Substitutions in a minibinder against a COQ10 START domain protein

The surface that this binder covered on its target, Coenzyme Q-binding protein COQ10 START domain-containing protein, took in an exposed helix, nearby loops and a pocket lined with aromatic side chains. The binder, 86 residues long, laid its second and third helices against the outside of the target and reached into the pocket with its C-terminal tail. Every structure and binding effect described here was a computational prediction, not a measurement.

Target sequence: MAGHTDNSIVIDAPLDLVWDMTNDLAGWPGLFSEYAAVEILEDTTGEQGREITFRLTMHPDEDGNVWSWVSKRVPDPRRRQVRAHRVETGPFEYMNIYWEYKPEGDGVRMRWVQDFHMKDTAPVSDDGMTEHLNRNTAVQMQLIKRKVEEAAARAKTAAGR

Starting binder sequence: SFDDFSPEDKELADELKDEFLSLVEKEAPGFDKNDERQMRIVLSIASNIFIEGLERGLSADQMRVLGERLAKSVGIPGSLLFNFGL

Here is the predicted structure of the unmutated complex.
């Protein structure tokens, strides 16, 4: 069986700010504290919109091991949707990602969907990775919410001055 | 780094690490990182500890440091506690 996660959170901030902060790849190390760097490998715009290939690099662990992989990301700002996948799949046969942003009340519901299948050689099964990603993604989304809402509060204070 | 935590946050992080290790001993005694069932248990415990740290006010950078400390305490790479779905 394949793995599937579907997590969402309401972020109390303007839609443009939520979209801009979460899609600014250069700012991802500040948004996702696990990542030391993001390197844009290719950033093209064609008939189907913008397509970005990029490398994520984690902070070295205490043993000096560094994990890194390449992903491709296709943001659709008109629909407020993002489709992405890991190009360097690592322990996955595939990892496909979908982000969606919808107004909800005075805020934005950000949704993060992962569809994947683990390689037979992976250290955990589809079910094991599903349990991990559901919990870890929920934590990451809470941290994103905090960061974006802090930025929204600063922007509101600056405008009121 | 852990040295940059406030005294209160150091105490909280140490409390969370102690709770993590207590639960690992209870639910996965003799933890074998090559045993998938035990690995799933340890990852689940770690995730619950992260949720508690977040609710008790740890910052994103403090959560990363906590994760590295938890992973080291049971001899796994810290990267296993992070999100691979990007």

Each step began from the best design so far and was compared with it. All substitutions were in the binder.

Step 1. Changing arginine 40 to histidine and arginine 64 to histidine lowered predicted affinity. Arg40, in helix 2, had formed a salt bridge with target Glu131, and Arg64, in helix 3, had hydrogen-bonded to the backbone of target Ser33. The variant could not be placed reliably, but histidine, shorter and mostly uncharged, was probably a poor stand-in at one or both sites.

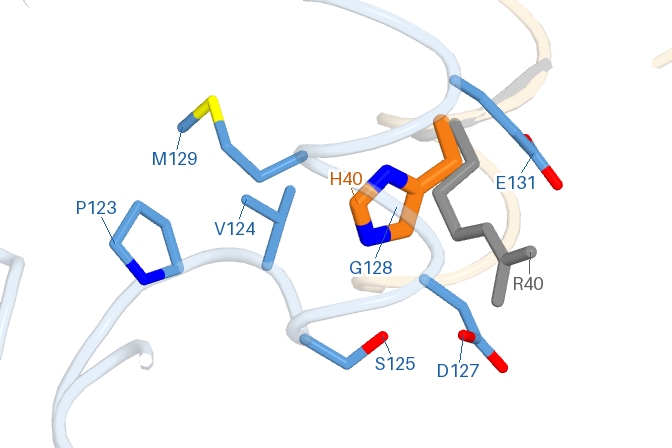
Arginine 40 to histidine, laid onto the earlier pose, with the old side chain gray, the new one orange and target residues, including Asp127, Gly128 and Glu131, blue. Dashes in these pictures mark polar contacts in a single prediction; only those that persist from model to model count as bonds in the text.

Step 2. With leucine 54 to isoleucine and serine 59 to aspartate, the design was predicted to bind far better, and both were kept. In helix 2, Ile54 retained leucine's contacts with target Gln142 and Leu143 and added packing against Val139 and Arg146. Loop residue Asp59 only grazed target Arg146 and Lys147, though their opposite charge may have attracted it. The whole binder also shifted, losing its hydrogen bonds to target Ser125, so the gain could not be traced to one contact.

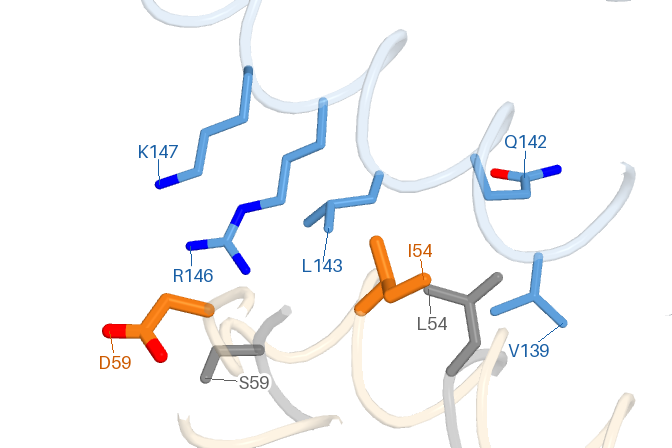
Leucine 54 to isoleucine and serine 59 to aspartate, with target Val139, Gln142, Leu143, Arg146 and Lys147.

Step 3. Alanine 60 to methionine, proline 77 to arginine and leucine 81 to histidine together gave much lower predicted affinity. In helix 3, Met60 spread across target Gly30 to Ser33, where alanine had met only Ser33. In the tail, position 77 stayed peripheral, while His81 lost leucine's backbone hydrogen bond to target Asn136. That loss may have outweighed the added packing.

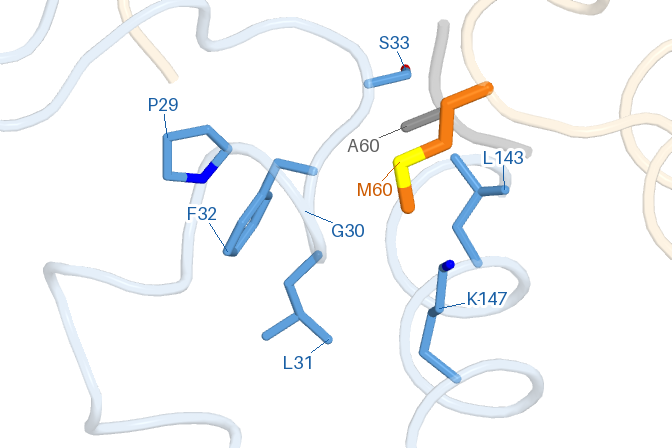
Alanine 60 to methionine, with target Gly30, Leu31, Phe32 and Ser33.

Step 4. A variant carrying arginine 64 to histidine and glycine 85 to lysine was predicted to bind far worse. His64 still rested against target His59 but lacked arginine's hydrogen bond to it. Gly85 had lain near target Glu34, Trp69 and Leu133, whereas Lys85 met Asp61 and Trp67, suggesting that the long, charged side chain diverted the tail.

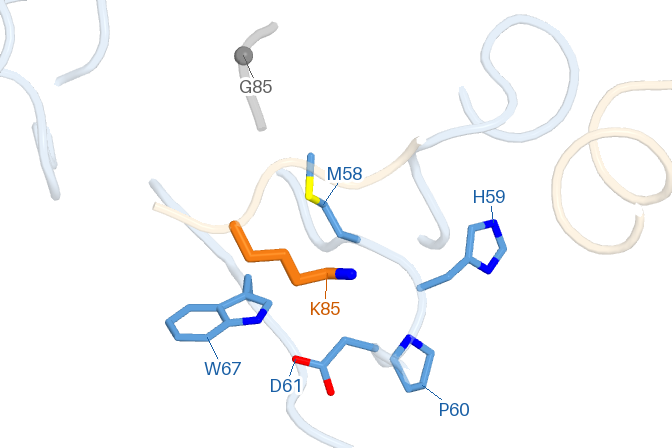
Glycine 85 to lysine, with the old binder laid onto the new pose near target Asp61 and Trp67.

Step 5. After asparagine 83 to phenylalanine and glycine 85 to phenylalanine, predicted affinity was lower. Phe83 packed more widely, reaching target His132, Leu133 and Thr137, but gave up asparagine's backbone hydrogen bond to target Glu34. Phe85, like glycine, made only glancing contacts. It may have cost the tail flexibility without burying much surface.

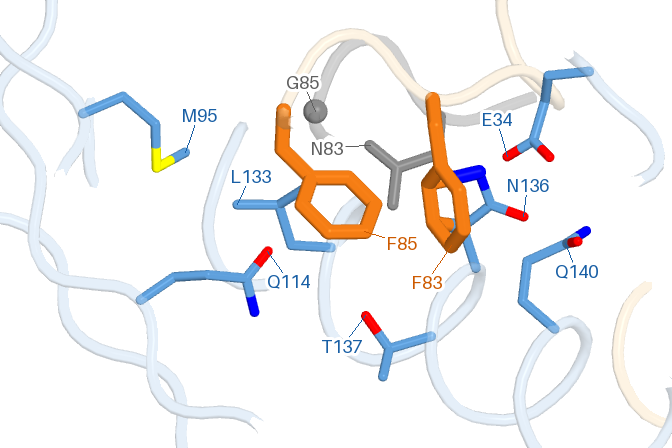
Asparagine 83 and glycine 85 each to phenylalanine, with target Glu34, Met95, Gln114, Leu133 and Asn136.

Step 6. Asparagine 83 to phenylalanine alone left predicted affinity about the same and was not kept. This time the backbone bond to target Glu34 survived, and the ring added packing against target residues including Trp112 and Leu133, to no evident benefit. The comparison pointed to Phe85, alone or in combination, as the liability in step 5.

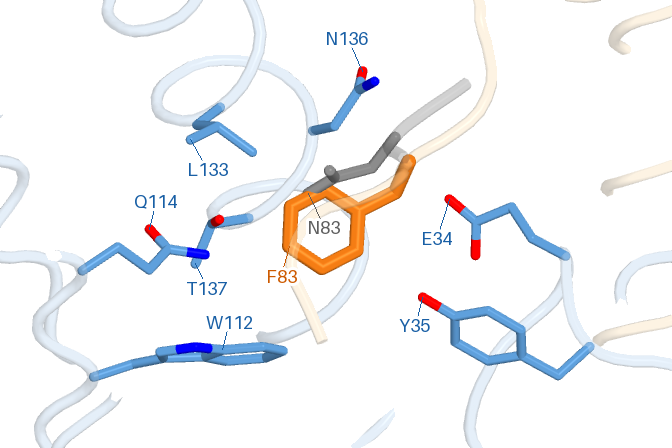
Asparagine 83 to phenylalanine, with target Glu34, Trp112, Leu133, Asn136 and Thr137.

Step 7. Combining glutamate 55 to histidine, leucine 58 to tryptophan and leucine 81 to histidine made predicted affinity far lower. Glu55, in helix 2, had hardly engaged the target, but the backbones of loop residues Leu58 and Leu81 had hydrogen-bonded to target Arg146 and Asn136, respectively. The new rings may have disturbed those loops, although no dependable structure emerged to show it.

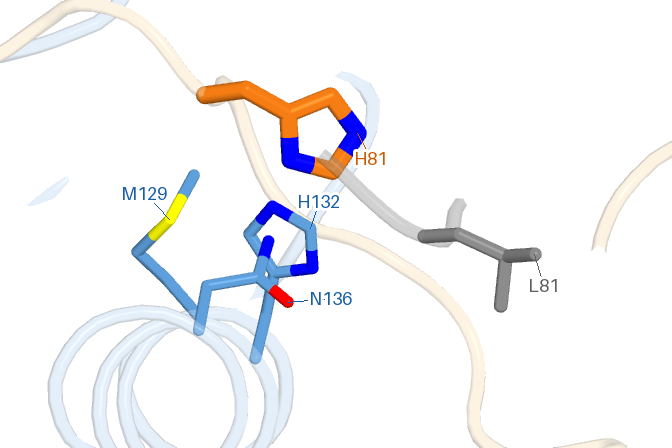
Leucine 81 to histidine, laid onto the earlier pose, with target Met129, His132 and Asn136.

Step 8. Glycine 57 to aspartate with leucine 81 to threonine yielded a design predicted to bind much worse. Its position on the target was uncertain. Both original residues had made backbone hydrogen bonds, Gly57 to target Arg146 and Leu81 to target Asn136. Replacing a flexible glycine or introducing a beta-branched threonine could have disfavored the loop shapes behind those bonds.

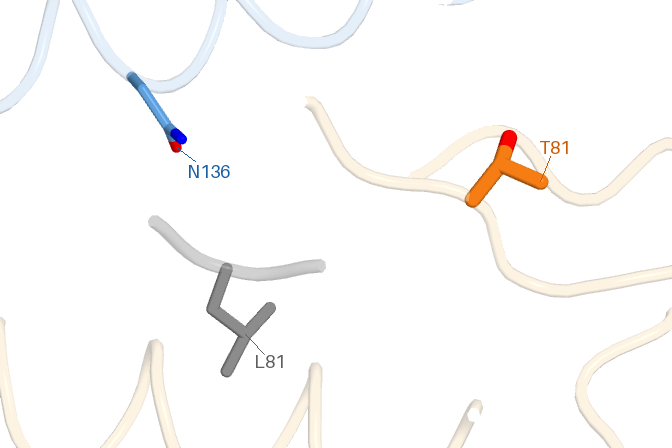
Leucine 81 to threonine, laid onto the earlier pose, with target Asn136.

Step 9. Leucine 80 to isoleucine plus asparagine 83 to serine lowered predicted affinity. Ser83 kept the backbone bond to target Glu34 and added a hydrogen bond to target Asn136, but Ile80 lost leucine's backbone bond to target His132. Branching next to the backbone may have reshaped the tail, though neither substitution was tested alone.

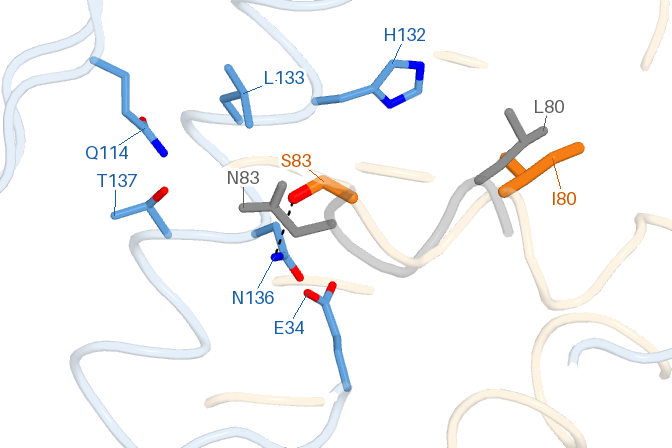
Asparagine 83 to serine and leucine 80 to isoleucine, with target Glu34, His132 and Asn136.

Step 10. With leucine 58 to glutamate, asparagine 83 to phenylalanine and leucine 86 to tyrosine, the binder was predicted to bind far worse. No trustworthy pose was obtained. Since Phe83 had been neutral alone, suspicion fell on the others. Glu58 put a charge in the loop that had bonded to target Arg146, and Tyr86 enlarged a terminal residue that had sat loosely among target Phe32, Tyr35 and Trp112.

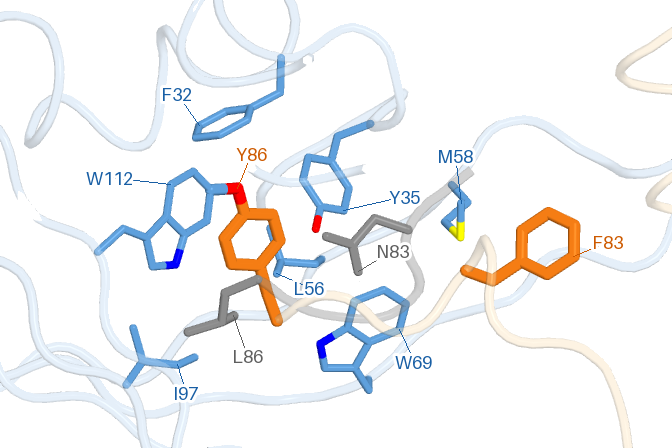
Leucine 86 to tyrosine and asparagine 83 to phenylalanine, with target Phe32, Tyr35, Trp69 and Trp112.

Step 11. The single substitution of methionine 63 to isoleucine gave higher predicted affinity and was carried forward. In helix 3, Met63 had just brushed target Ser33, and Ile63 just brushed target Leu143, so direct contacts explained little. Binder Ala60 gained packing against Leu143, hinting that the less flexible side chain helped seat the helix.

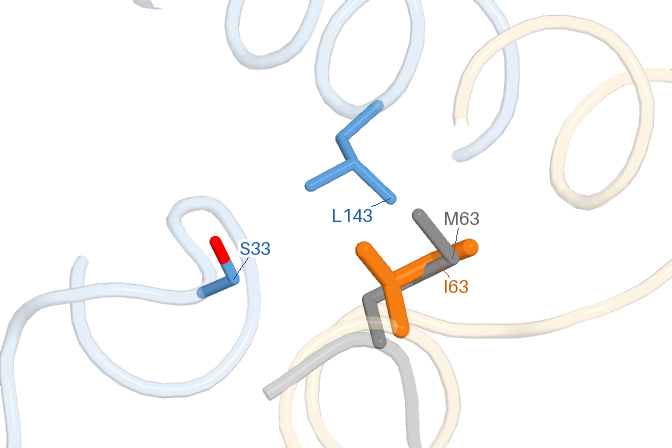
Methionine 63 to isoleucine, with target Ser33 and Leu143.

Step 12. When isoleucine 54 to valine was paired with phenylalanine 82 to leucine, predicted affinity was much lower. Val54, one carbon smaller, still touched target Gln142 and Leu143 but lost both the packing and the backbone hydrogen bond at Arg146. Tail position 82 made only light contacts before and after, leaving position 54 the likelier, though unproven, cause.

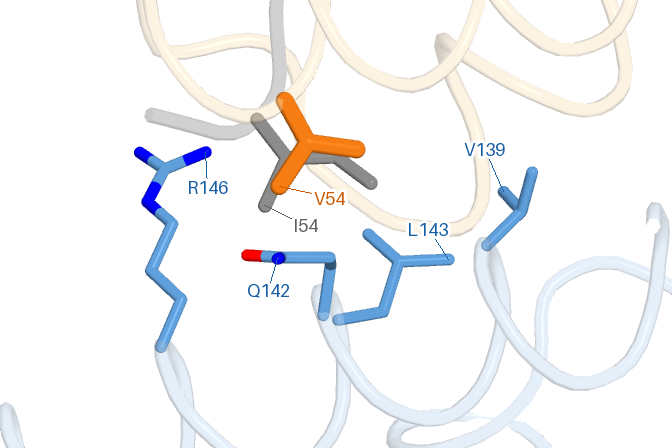
Isoleucine 54 to valine, with target Val139, Gln142, Leu143 and Arg146.

Step 13. Phenylalanine 84 to threonine and leucine 86 to glutamine produced a variant predicted to bind better, which became the best design so far. Phe84 had leaned on target Met129, whereas Thr84 hydrogen-bonded to target Glu34 and, through its backbone, Gln114. Leu86 had contacted target Trp69 and Arg86, whereas Gln86 settled among target Trp28, Phe32, Tyr35 and Trp99, with a backbone bond to Ser71. The aromatic pocket and its rim also offered polar partners, which the new pair probably satisfied more fully.

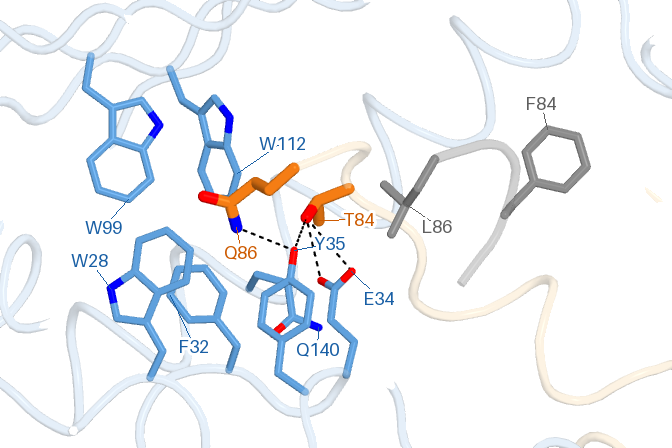
Leucine 86 to glutamine and phenylalanine 84 to threonine, with the old binder laid onto the new pose near target Trp28, Phe32, Glu34 and Tyr35.

Step 14. Alanine 60 to glutamine together with arginine 64 to lysine led to lower predicted affinity. Gln60 kept alanine's contacts, added packing against target Gly30 and Phe32, and hydrogen-bonded to target Lys147. Lys64, however, lost arginine's hydrogen bond to target His59 and its contact with Ser33, losses that the new contacts apparently did not offset.

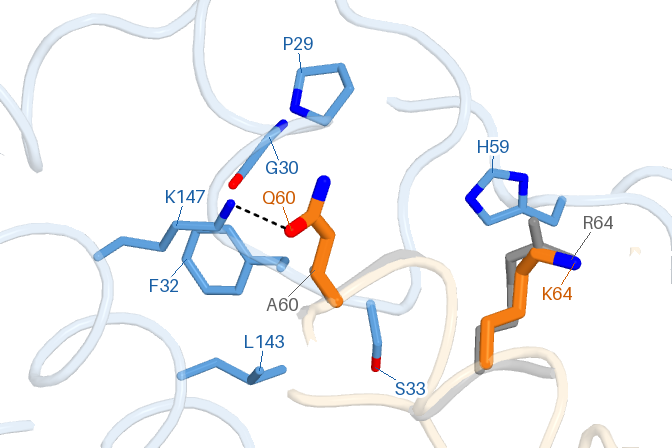
Alanine 60 to glutamine and arginine 64 to lysine, with target Gly30, Ser33, His59 and Lys147.

Step 15. With only arginine 64 to lysine, the design was again predicted to bind worse. The same hydrogen bond to target His59 and packing against target Ser33 disappeared. Because lysine preserved the positive charge, this site seemed to depend on the reach and hydrogen-bonding geometry of arginine's flat guanidinium group.

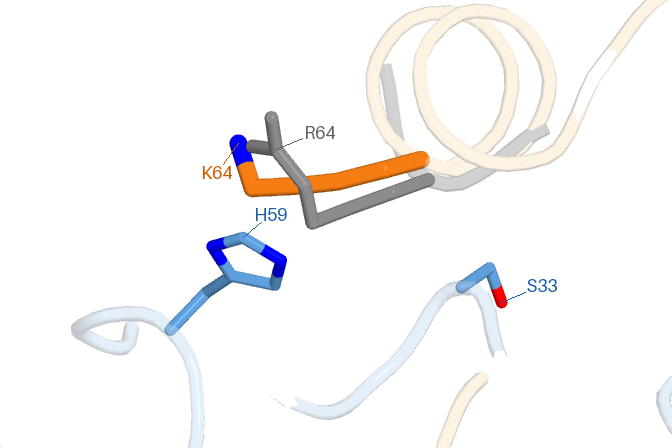
Arginine 64 to lysine, with target Ser33 and His59.

Step 16. Phenylalanine 50 to methionine, glycine 78 to serine and leucine 80 to tyrosine gave higher predicted affinity, and all were kept. Ser78 retained glycine's backbone bond to target Glu62 and added one through its hydroxyl. In helix 2, Met50 lay against target Val139 as phenylalanine had, now joined by binder Ile51 and Ile54. Tyr80, like leucine, only skimmed target His132 and Asn136. Either the new bond or the added packing could have contributed.

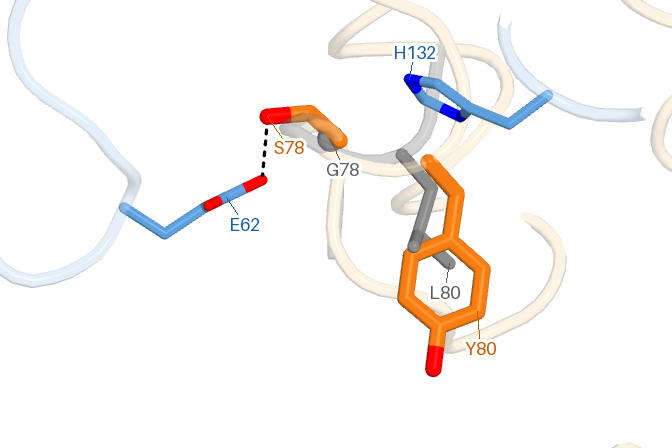
Leucine 80 to tyrosine and glycine 78 to serine, with target Glu62 and His132.

The design from step 16 was the best overall and was predicted to bind far better than the start. It differed from the start in carrying Met50, Ile54, Asp59, Ile63, Ser78, Tyr80, Thr84 and Gln86, and its interface was modelled with confidence.

Final binder sequence: SFDDFSPEDKELADELKDEFLSLVEKEAPGFDKNDERQMRIVLSIASNIMIEGIERGLDADQIRVLGERLAKSVGIPSSYLFNTGQ

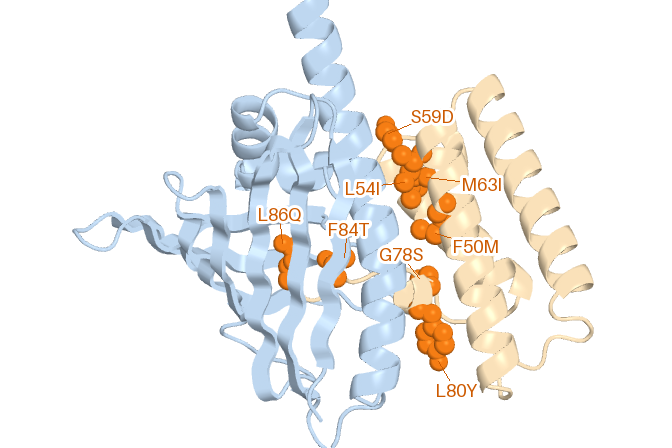
The whole final complex, with the target pale blue, the binder pale orange and side chains that differ from the start as orange spheres.

Along the target's helix, the predictions favored hydrophobic side chains, with binder Met50, Ile51 and Ile54 covering target Val139, Gln142 and Leu143. Flanking that patch, binder Arg40 paired with target Glu131, and the backbones of binder Ile54, Gly57 and Leu58 held target Arg146. In helix 3, they favored isoleucine at 63 and arginine at 64, the preferences best supported by single substitutions. In the tail, they favored designs with polar side chains: serine at 78 for target Glu62, threonine at 84 for target Glu34, and glutamine at 86, which in the final pocket hydrogen-bonded to target Tyr35.

The predictions argued against replacing binder Arg64, even with lysine. With less certainty, because these substitutions came in combinations, they also disfavored valine at 54, bulk at 60 or 85, and changes to Gly57, Leu58 or Leu81. Extra packing alone did not reliably raise predicted affinity, and losing a backbone hydrogen bond often accompanied a fall.